A binder at this site has to satisfy two kinds of chemistry side by side: a hydrophobic patch of leucine, isoleucine and phenylalanine, and a polar helical surface bearing charged side chains. The target is a bacterial TIGR03643 family protein, possibly a single domain of it, and the binder is a nanobody. All structures and binding outcomes here are computed, not measured.

Target sequence: MKSNQLNFEDIERIIEMAWEDDIPFDAIEAQYGLKEQQVIELMRSRLKPSSFKMWRKRVSGRKTKHEKKNQT

Starting nanobody: EVQLVESGGGVVQPGGSLRLSCAASGSIPNIVTMAWYRQAPGKQRELVALITGGGLTASADSVKGRFTISRVNAKDTVYLQMNSLRPEDTALYYCYMKSEVDDRDREYWGQGTLVTVSS

A model of the two together, with the target as the first chain:
């Protein structure tokens, strides 16, 4: 688990994982220690508003983003 | 028009410390990012550190462990604590803030404060 202070390579990887349909938020937490709300904040911080809105819509419609590791 | 005003730059010797401050001249609603960039002579402007609206921070590897970004949640103020300064940290340091209102963002830049690290 990474420390509370991330580098920009970490930021880019988290954003990449957040866009991936098959990578749930719990996987991001396991690797980087960020909870879903922190990932949302990071995405809002780094994306243009239109891209953030698209991402939020895509995530809210995806069952796999909210699945627990090994739950399905 | 809201302006970002940096302060705290100056001349210091290697190994020294400086604290940069940046304050908005008025209220900026719903700040989602605050950051510091720097530009050394002959180089491209680079992102040094950022802090999100919720307090998540990130920094460039070149300054990790030496620089700390922070903010005061009740104010539109961001700081950069710079420790163990090196000559290669010499640059013009710019404050940056991004706000998001009604699905639009607005970016604010300061004019820069000069940091010179030399013996």
């Amino acid at each position: 688990m990474k420390s509370n202070q991330l580098n920009f390579e970490d930021i880019e990887r988290i954003i990449e994982m957040a866009w991936e349909d098959d990578i749930p938020f719990d996987a991001i937490e396991a690797q980087y220690g960020l909870k879903e709300q922190q990932v949302i904040e990071l995405m809002r911080s780094r994306l243009k508003p239109s891209s953030f809105k698209m991402w939020r819509k895509r995530v809210s419609g995806r069952k796999t983003k909210h699945e627990k590791k090994n739950q399905t | 028009e809201v302006q970002l005003v940096e302060s705290g730059g100056g001349v210091v010797q290697p190994g020294g410390s400086l604290r940069l401050s940046c304050a908005a001249s008025g209220s900026i609603p719903n700040i989602v990012t605050m950051a510091w960039y720097r530009q050394a002579p002959g180089k491209q402007r680079e992102l040094v550190a950022l802090i999100t609206g919720g307090g998540l921070t990130a920094s460039a590897d070149s300054v990790k462990g030496r620089f700390t970004i922070s903010r005061v949640n009740a104010k539109d103020t961001v700081y950069l604590q710079m420790n163990s300064l090196r000559p290669e940290d010499t640059a013009l340091y710019y404050c940056y803030m991004k706000s998001e209102v009604d699905d639009r963002d607005r970016e604010y830049w300061g004019q820069g404060t000069l940091v010179t690290v030399s013996s």

Numbering runs sequentially along each chain, without an antibody scheme. At the start, binder L47, L50, A58 and A60 surround target F8, while binder L56 lies against target L6, L34 and L42. CDR1 meets target R44 and S45, and CDR3 extends to target P49 and K53. Each trial mutates the parent sequence, meaning the best design so far, and is compared with it.

Trial 1 changes G to Y at position 54, in CDR2, and computed binding goes down. The glycine only grazes target E41. The tyrosine rests against it, but binder T33 loses a hydrogen bond to target S45, suggesting that the added bulk disturbs the neighboring fit.

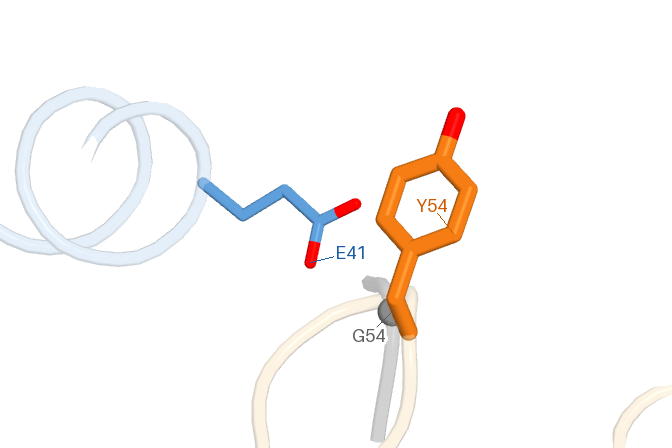
G to Y at position 54, with the old side chain in gray, the new one in orange and target E41 in blue. Here and below, any dashes link polar atoms that lie close in one sampled model; the description keeps to bonds found in a majority of the models.

In trial 2, L to F at position 56, also in CDR2, sends computed binding sharply down. The leucine fits among target L6, L34 and L42, whereas the variant has no reliably predicted placement. Both side chains are hydrophobic, so the ring's size or shape is the likely difficulty.

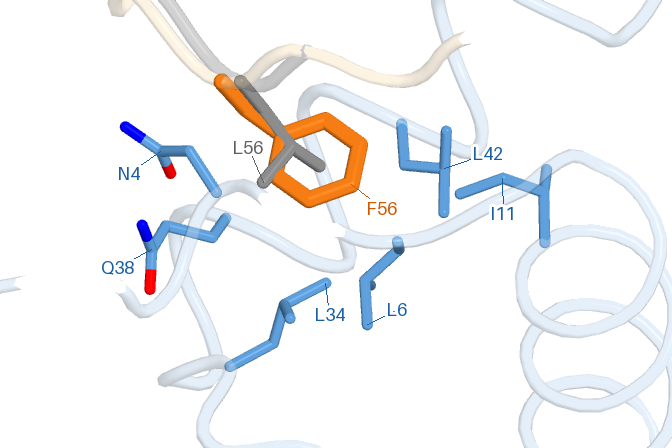
L to F at position 56, near target L6, L34 and L42.

Trial 3 pairs L to K at position 56 with D to R at position 105, in CDR3. Computed binding goes far down, and the binding geometry becomes uncertain. Lysine would bring a charge into the hydrophobic patch, while arginine replaces a residue lying against target P49. Their effects cannot be separated.

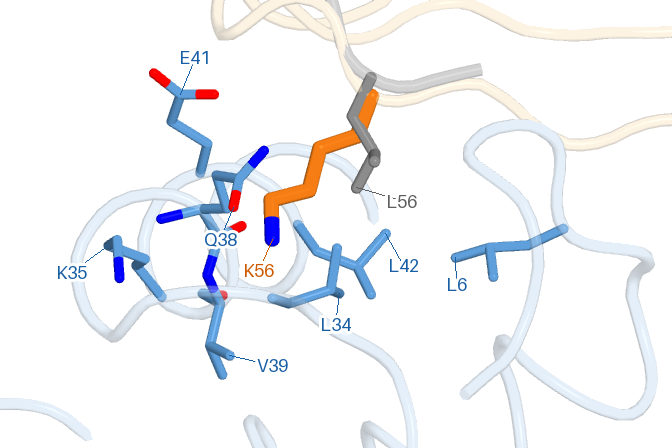
L to K at position 56, laid onto the parent sequence's pose beside target L6, L34 and L42.

With K to D at position 98, in CDR3, trial 4 leaves computed binding about level. The lysine donates hydrogen bonds to the backbone of target S45 and L47, while the aspartate has no lasting target contact. Binder D103 gains packing against target K53, so either that compensates or the lysine's bonds contribute little.

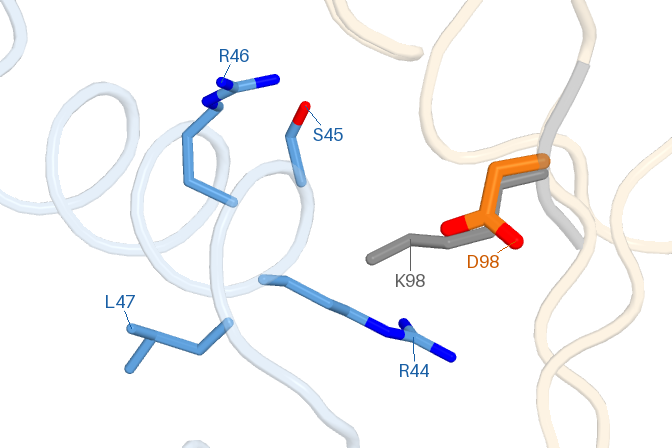
K to D at position 98, with target R44, S45, R46 and L47.

Trial 5 tries G to I at position 54, and computed binding goes down. Isoleucine reaches target Q38 and E41, and binder D103 again settles against target K53. These added contacts do not explain the decline. Taken with the tyrosine result, it suggests that this position needs glycine's small size or backbone freedom.

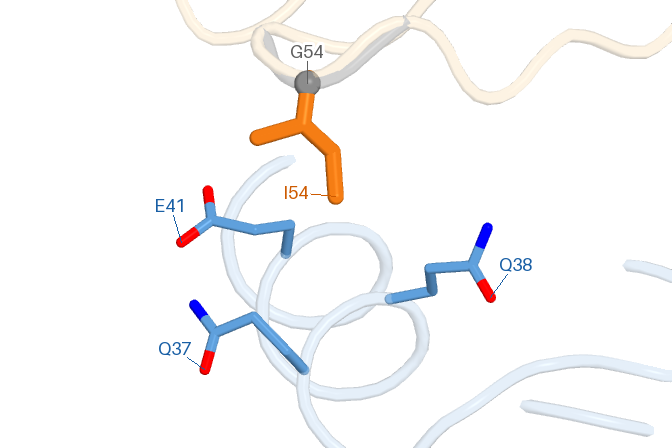
G to I at position 54, beside target Q37, Q38 and E41.

The mutation in trial 6 is K to E at position 98, and computed binding hardly moves. Glutamate gives up the lysine's backbone hydrogen bonds and only brushes target S45. Since both acidic replacements are tolerated, the positive charge appears dispensable.

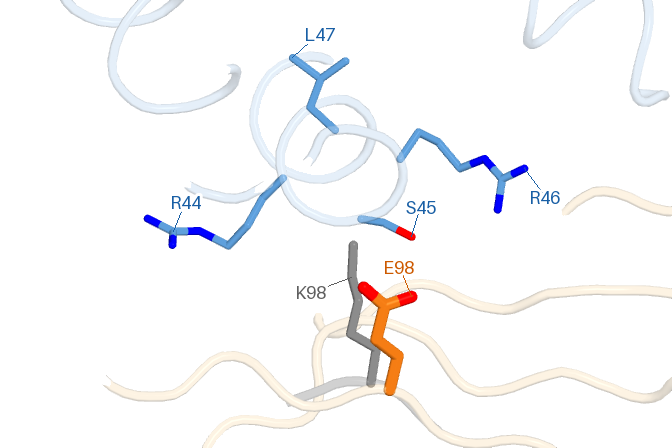
K to E at position 98, with target R44 through L47.

Trial 7 combines L to H at position 56 with K to S at position 98, and computed binding goes steeply down. No dependable pose emerges from which to read new contacts. Earlier trials point toward the loss of leucine's hydrophobic packing, although neither mutation is tested alone. The starting design is still the parent sequence.

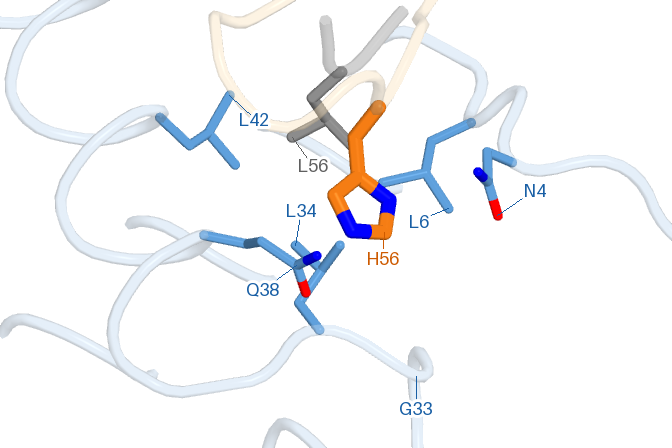
L to H at position 56, among target L6, L34, Q38 and L42.

Trial 8 changes T to E at position 33, in CDR1, and computed binding goes up. Threonine hydrogen-bonds to both the side chain and the backbone of target S45. Glutamate gives up the backbone bond but keeps the other, and it lies along target R46 and forms a salt bridge with it. Its reach and negative charge seem well matched to this serine and arginine pair. The mutation enters the parent sequence.

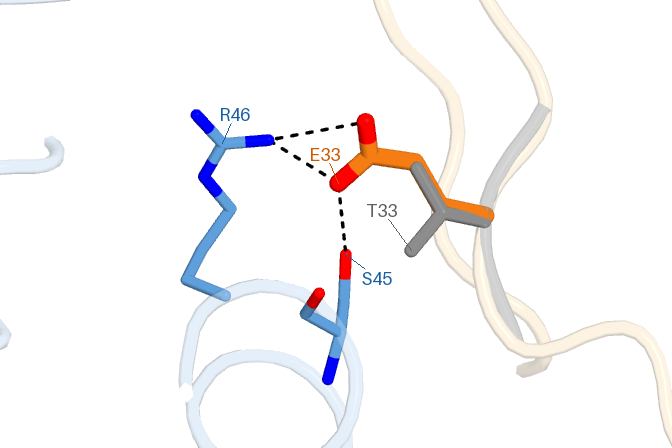
T to E at position 33, with target S45 and R46.

In trial 9, E to W at position 33 and S to Y at position 59, in CDR2, take computed binding a long way down. Tryptophan contacts target S45 and bonds to its backbone, but the salt bridge to target R46 disappears, and binder T52 leaves target L42. Tyrosine retains the backbone hydrogen bond to target L6 and adds contact with target Q5. The lost charge pair is a plausible cause, though it is not isolated.

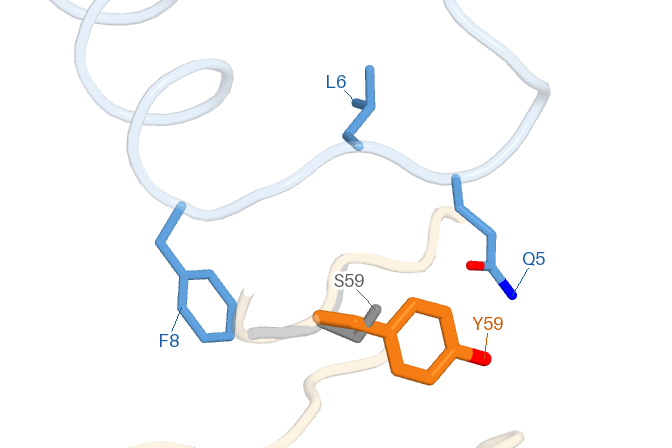
S to Y at position 59, near target Q5, L6 and F8.

Trial 10 substitutes D to E at position 103, in CDR3, with computed binding essentially unchanged. Either acid forms a salt bridge with target K53, whose flexible side chain probably absorbs the difference in length.

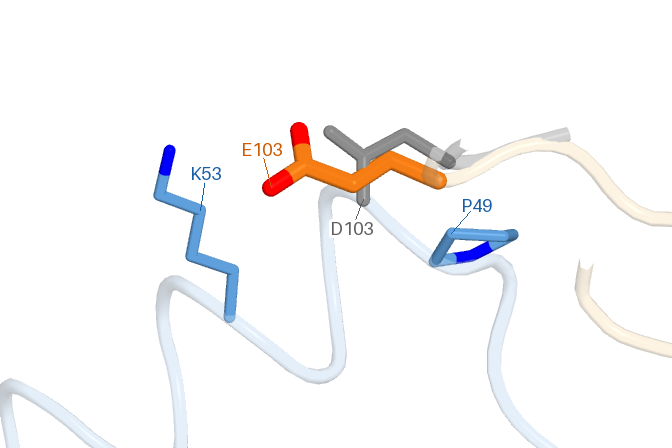
D to E at position 103, with target P49 and K53.

Trial 11 brings together V to H at position 32, in CDR1, and T to Y at position 52, in CDR2. Computed binding goes down heavily. Histidine keeps valine's contact with target S45 but loses target R44. Tyrosine still touches target L42 and S45 and now reaches target R46, which loses its salt bridge with binder E33 and its packing with binder L50. Binder L56 also parts from target L42. The larger side chains may be crowding out their neighbors.

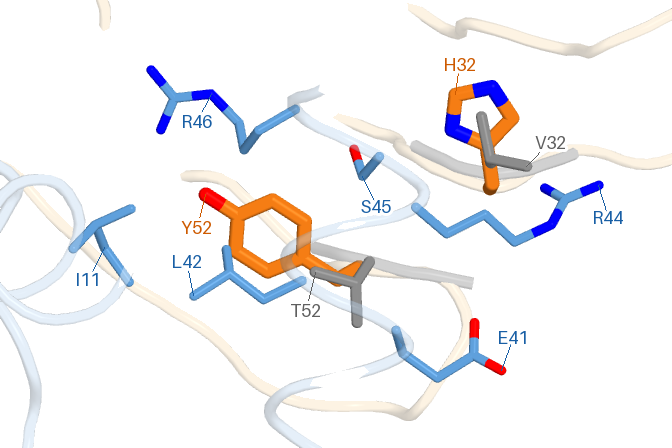
T to Y at position 52 and V to H at position 32, with target L42, R44, S45 and R46.

After S to F at position 59 in trial 12, computed binding stays about the same. The backbone hydrogen bond to target L6 persists, the ring meets target Q5, and binder K64 gains contact with target N7. An aromatic residue is thus tolerated here, which casts further suspicion on the tryptophan in trial 9.

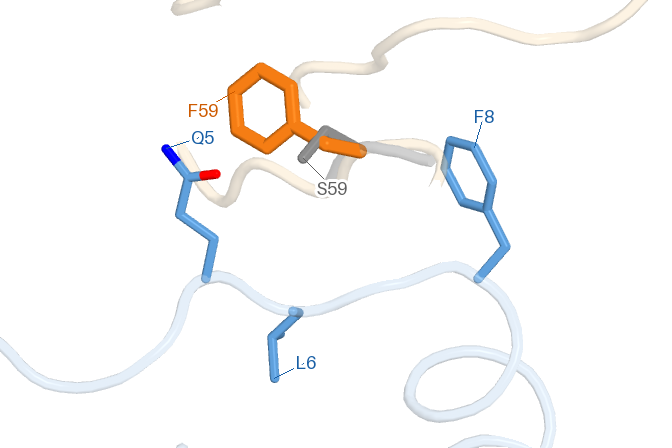
S to F at position 59, near target Q5, L6 and F8.

Trial 13, R to K at position 104 in CDR3, makes no appreciable difference to computed binding. Both residues merely skim target P49, as fits a conservative exchange at the edge of the interface.

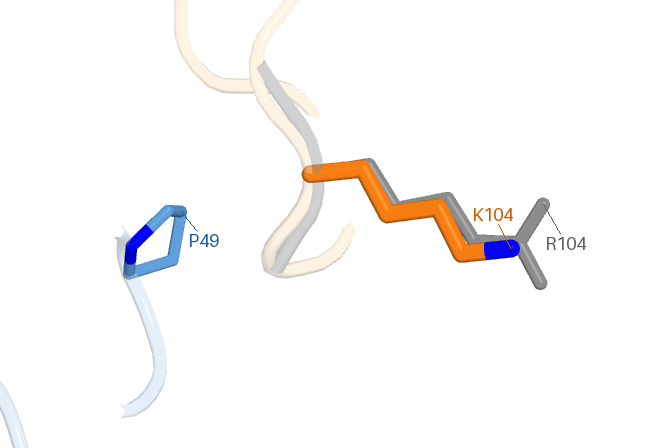
R to K at position 104, beside target P49.

Trial 14 changes L to E at position 50, in CDR2, and computed binding goes down. Leucine lies against target F8 and R46. Glutamate still touches target F8 and makes a salt bridge to target R46, but binder E33 loses both its own bridge and its hydrogen bond to target S45. The acids appear to compete for one arginine, and a charge beside the phenylalanine may carry a further cost.

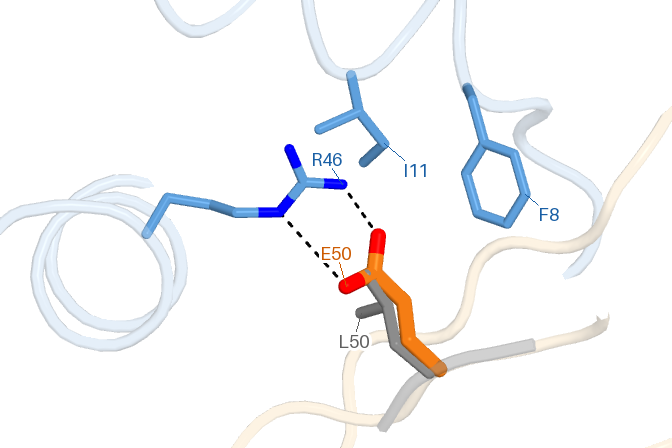
L to E at position 50, with target F8, I11 and R46.

In trial 15, E to D at position 33 brings computed binding down. Aspartate preserves the salt bridge with target R46 but no longer lies along that side chain, and it touches target S45 without a hydrogen bond. Charge alone seems insufficient, with glutamate's extra methylene letting it serve both partners.

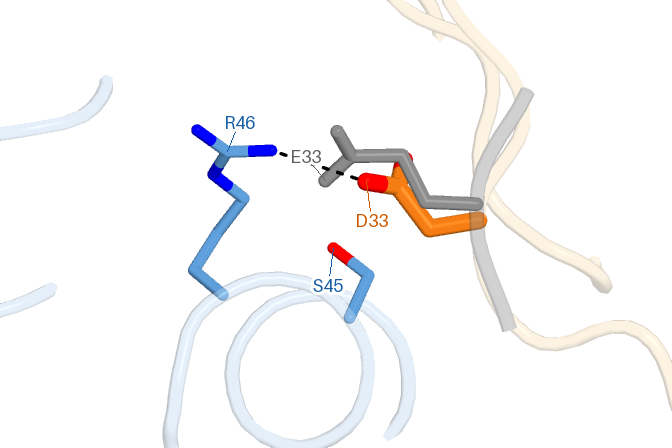
E to D at position 33, with target S45 and R46.

Trial 16 couples A to V at position 58, in CDR2, with K to S at position 98, and computed binding goes down. Valine keeps alanine's contacts with target L6, F8 and I11 and adds target N7. Serine loses the lysine's bond to the backbone of target S45. Because position 98 tolerated other replacements, crowding by the branched valine is the likelier explanation, though an unproven one.

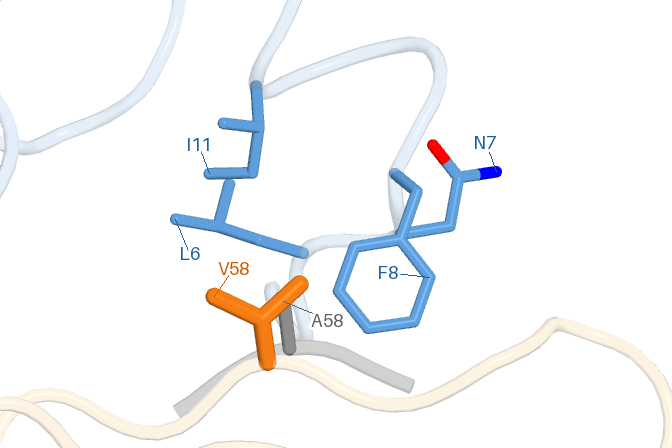
A to V at position 58, among target L6, N7, F8 and I11.

Trial 17 joins S to R at position 59 with E to D at position 100, in CDR3, and computed binding goes up. Arginine keeps the backbone pairing with target L6, adds a further hydrogen bond to that backbone, and lies against target Q5 and N7. Aspartate retains the salt bridge to target R44 and rests against it instead of target P49. Binder D105 also bridges to target R44, although binder K98 now sits near that like charge. Binder V32 loses contact with target S45, as does binder K64 with target Q5. The gain could come from either mutation or both, and both enter the parent sequence.

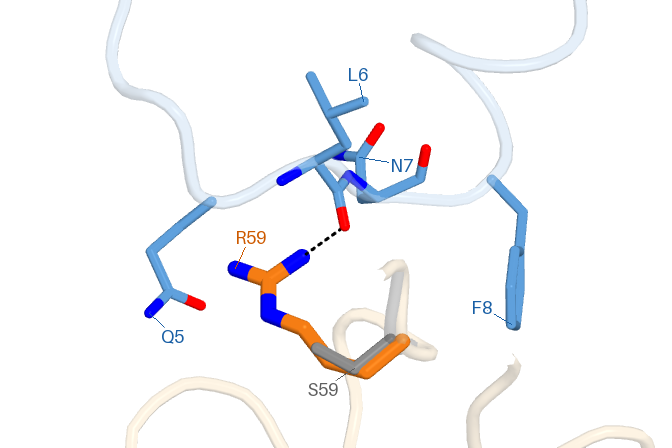
S to R at position 59, with target Q5, L6, N7 and F8.

Trial 18 changes A to H at position 58, and computed binding goes far down. Histidine keeps alanine's contacts with target L6, F8 and I11 and bonds to the backbone of target L6, while binder R59 gains a hydrogen bond to target Q5. However, binder L56 loses its packing against target L6 and L42. The ring probably wedges the hydrophobic surfaces apart, at a cost the new bonds cannot repay.

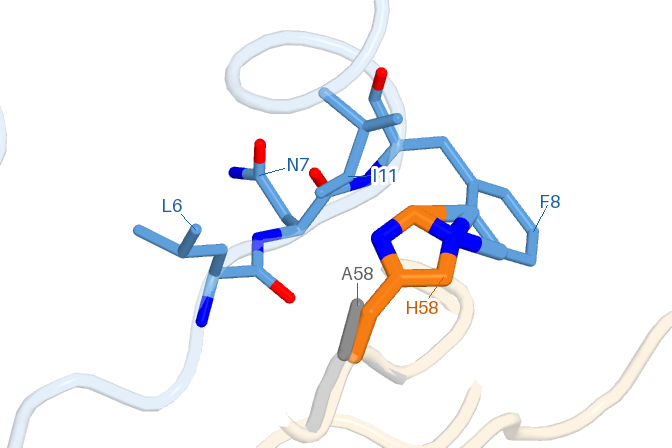
A to H at position 58, among target L6, N7, F8 and I11.

The best design overall comes from trial 17 and carries T to E at position 33, S to R at position 59 and E to D at position 100. Its computed binding is far above that of the start, and its interface is predicted with confidence.

Final sequence: EVQLVESGGGVVQPGGSLRLSCAASGSIPNIVEMAWYRQAPGKQRELVALITGGGLTARADSVKGRFTISRVNAKDTVYLQMNSLRPEDTALYYCYMKSDVDDRDREYWGQGTLVTVSS

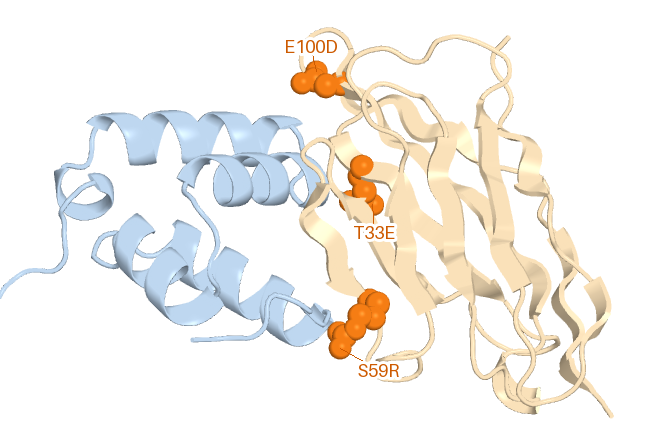
The whole final complex, with the target in pale blue, the binder in pale orange and side chains that differ from the start as orange spheres.

The predictions favor a closely fitted hydrophobic core on the binder: leucine at 56 against target L6, L34 and L42, a small alanine at 58, and leucine at 50 joining binder L47 and A60 around target F8. Beside this core, they favor glutamate at 33, long enough to engage both target S45 and R46. Arginine at 59 along the target's N-terminal loop and aspartate at 100 facing target R44 are favored as a pair. Binder positions 98, 103 and 104 tolerate the single mutations tried.

For predicted binding, the changes to avoid are rings or charge at 56, bulk at 54 or 58, a competing acid at 50, a shorter acid or probably a large aromatic at 33, and rings at 32 and 52 together. At this site, a new contact appears to be a poor trade whenever it displaces the packing of binder L56 or the interactions of binder E33.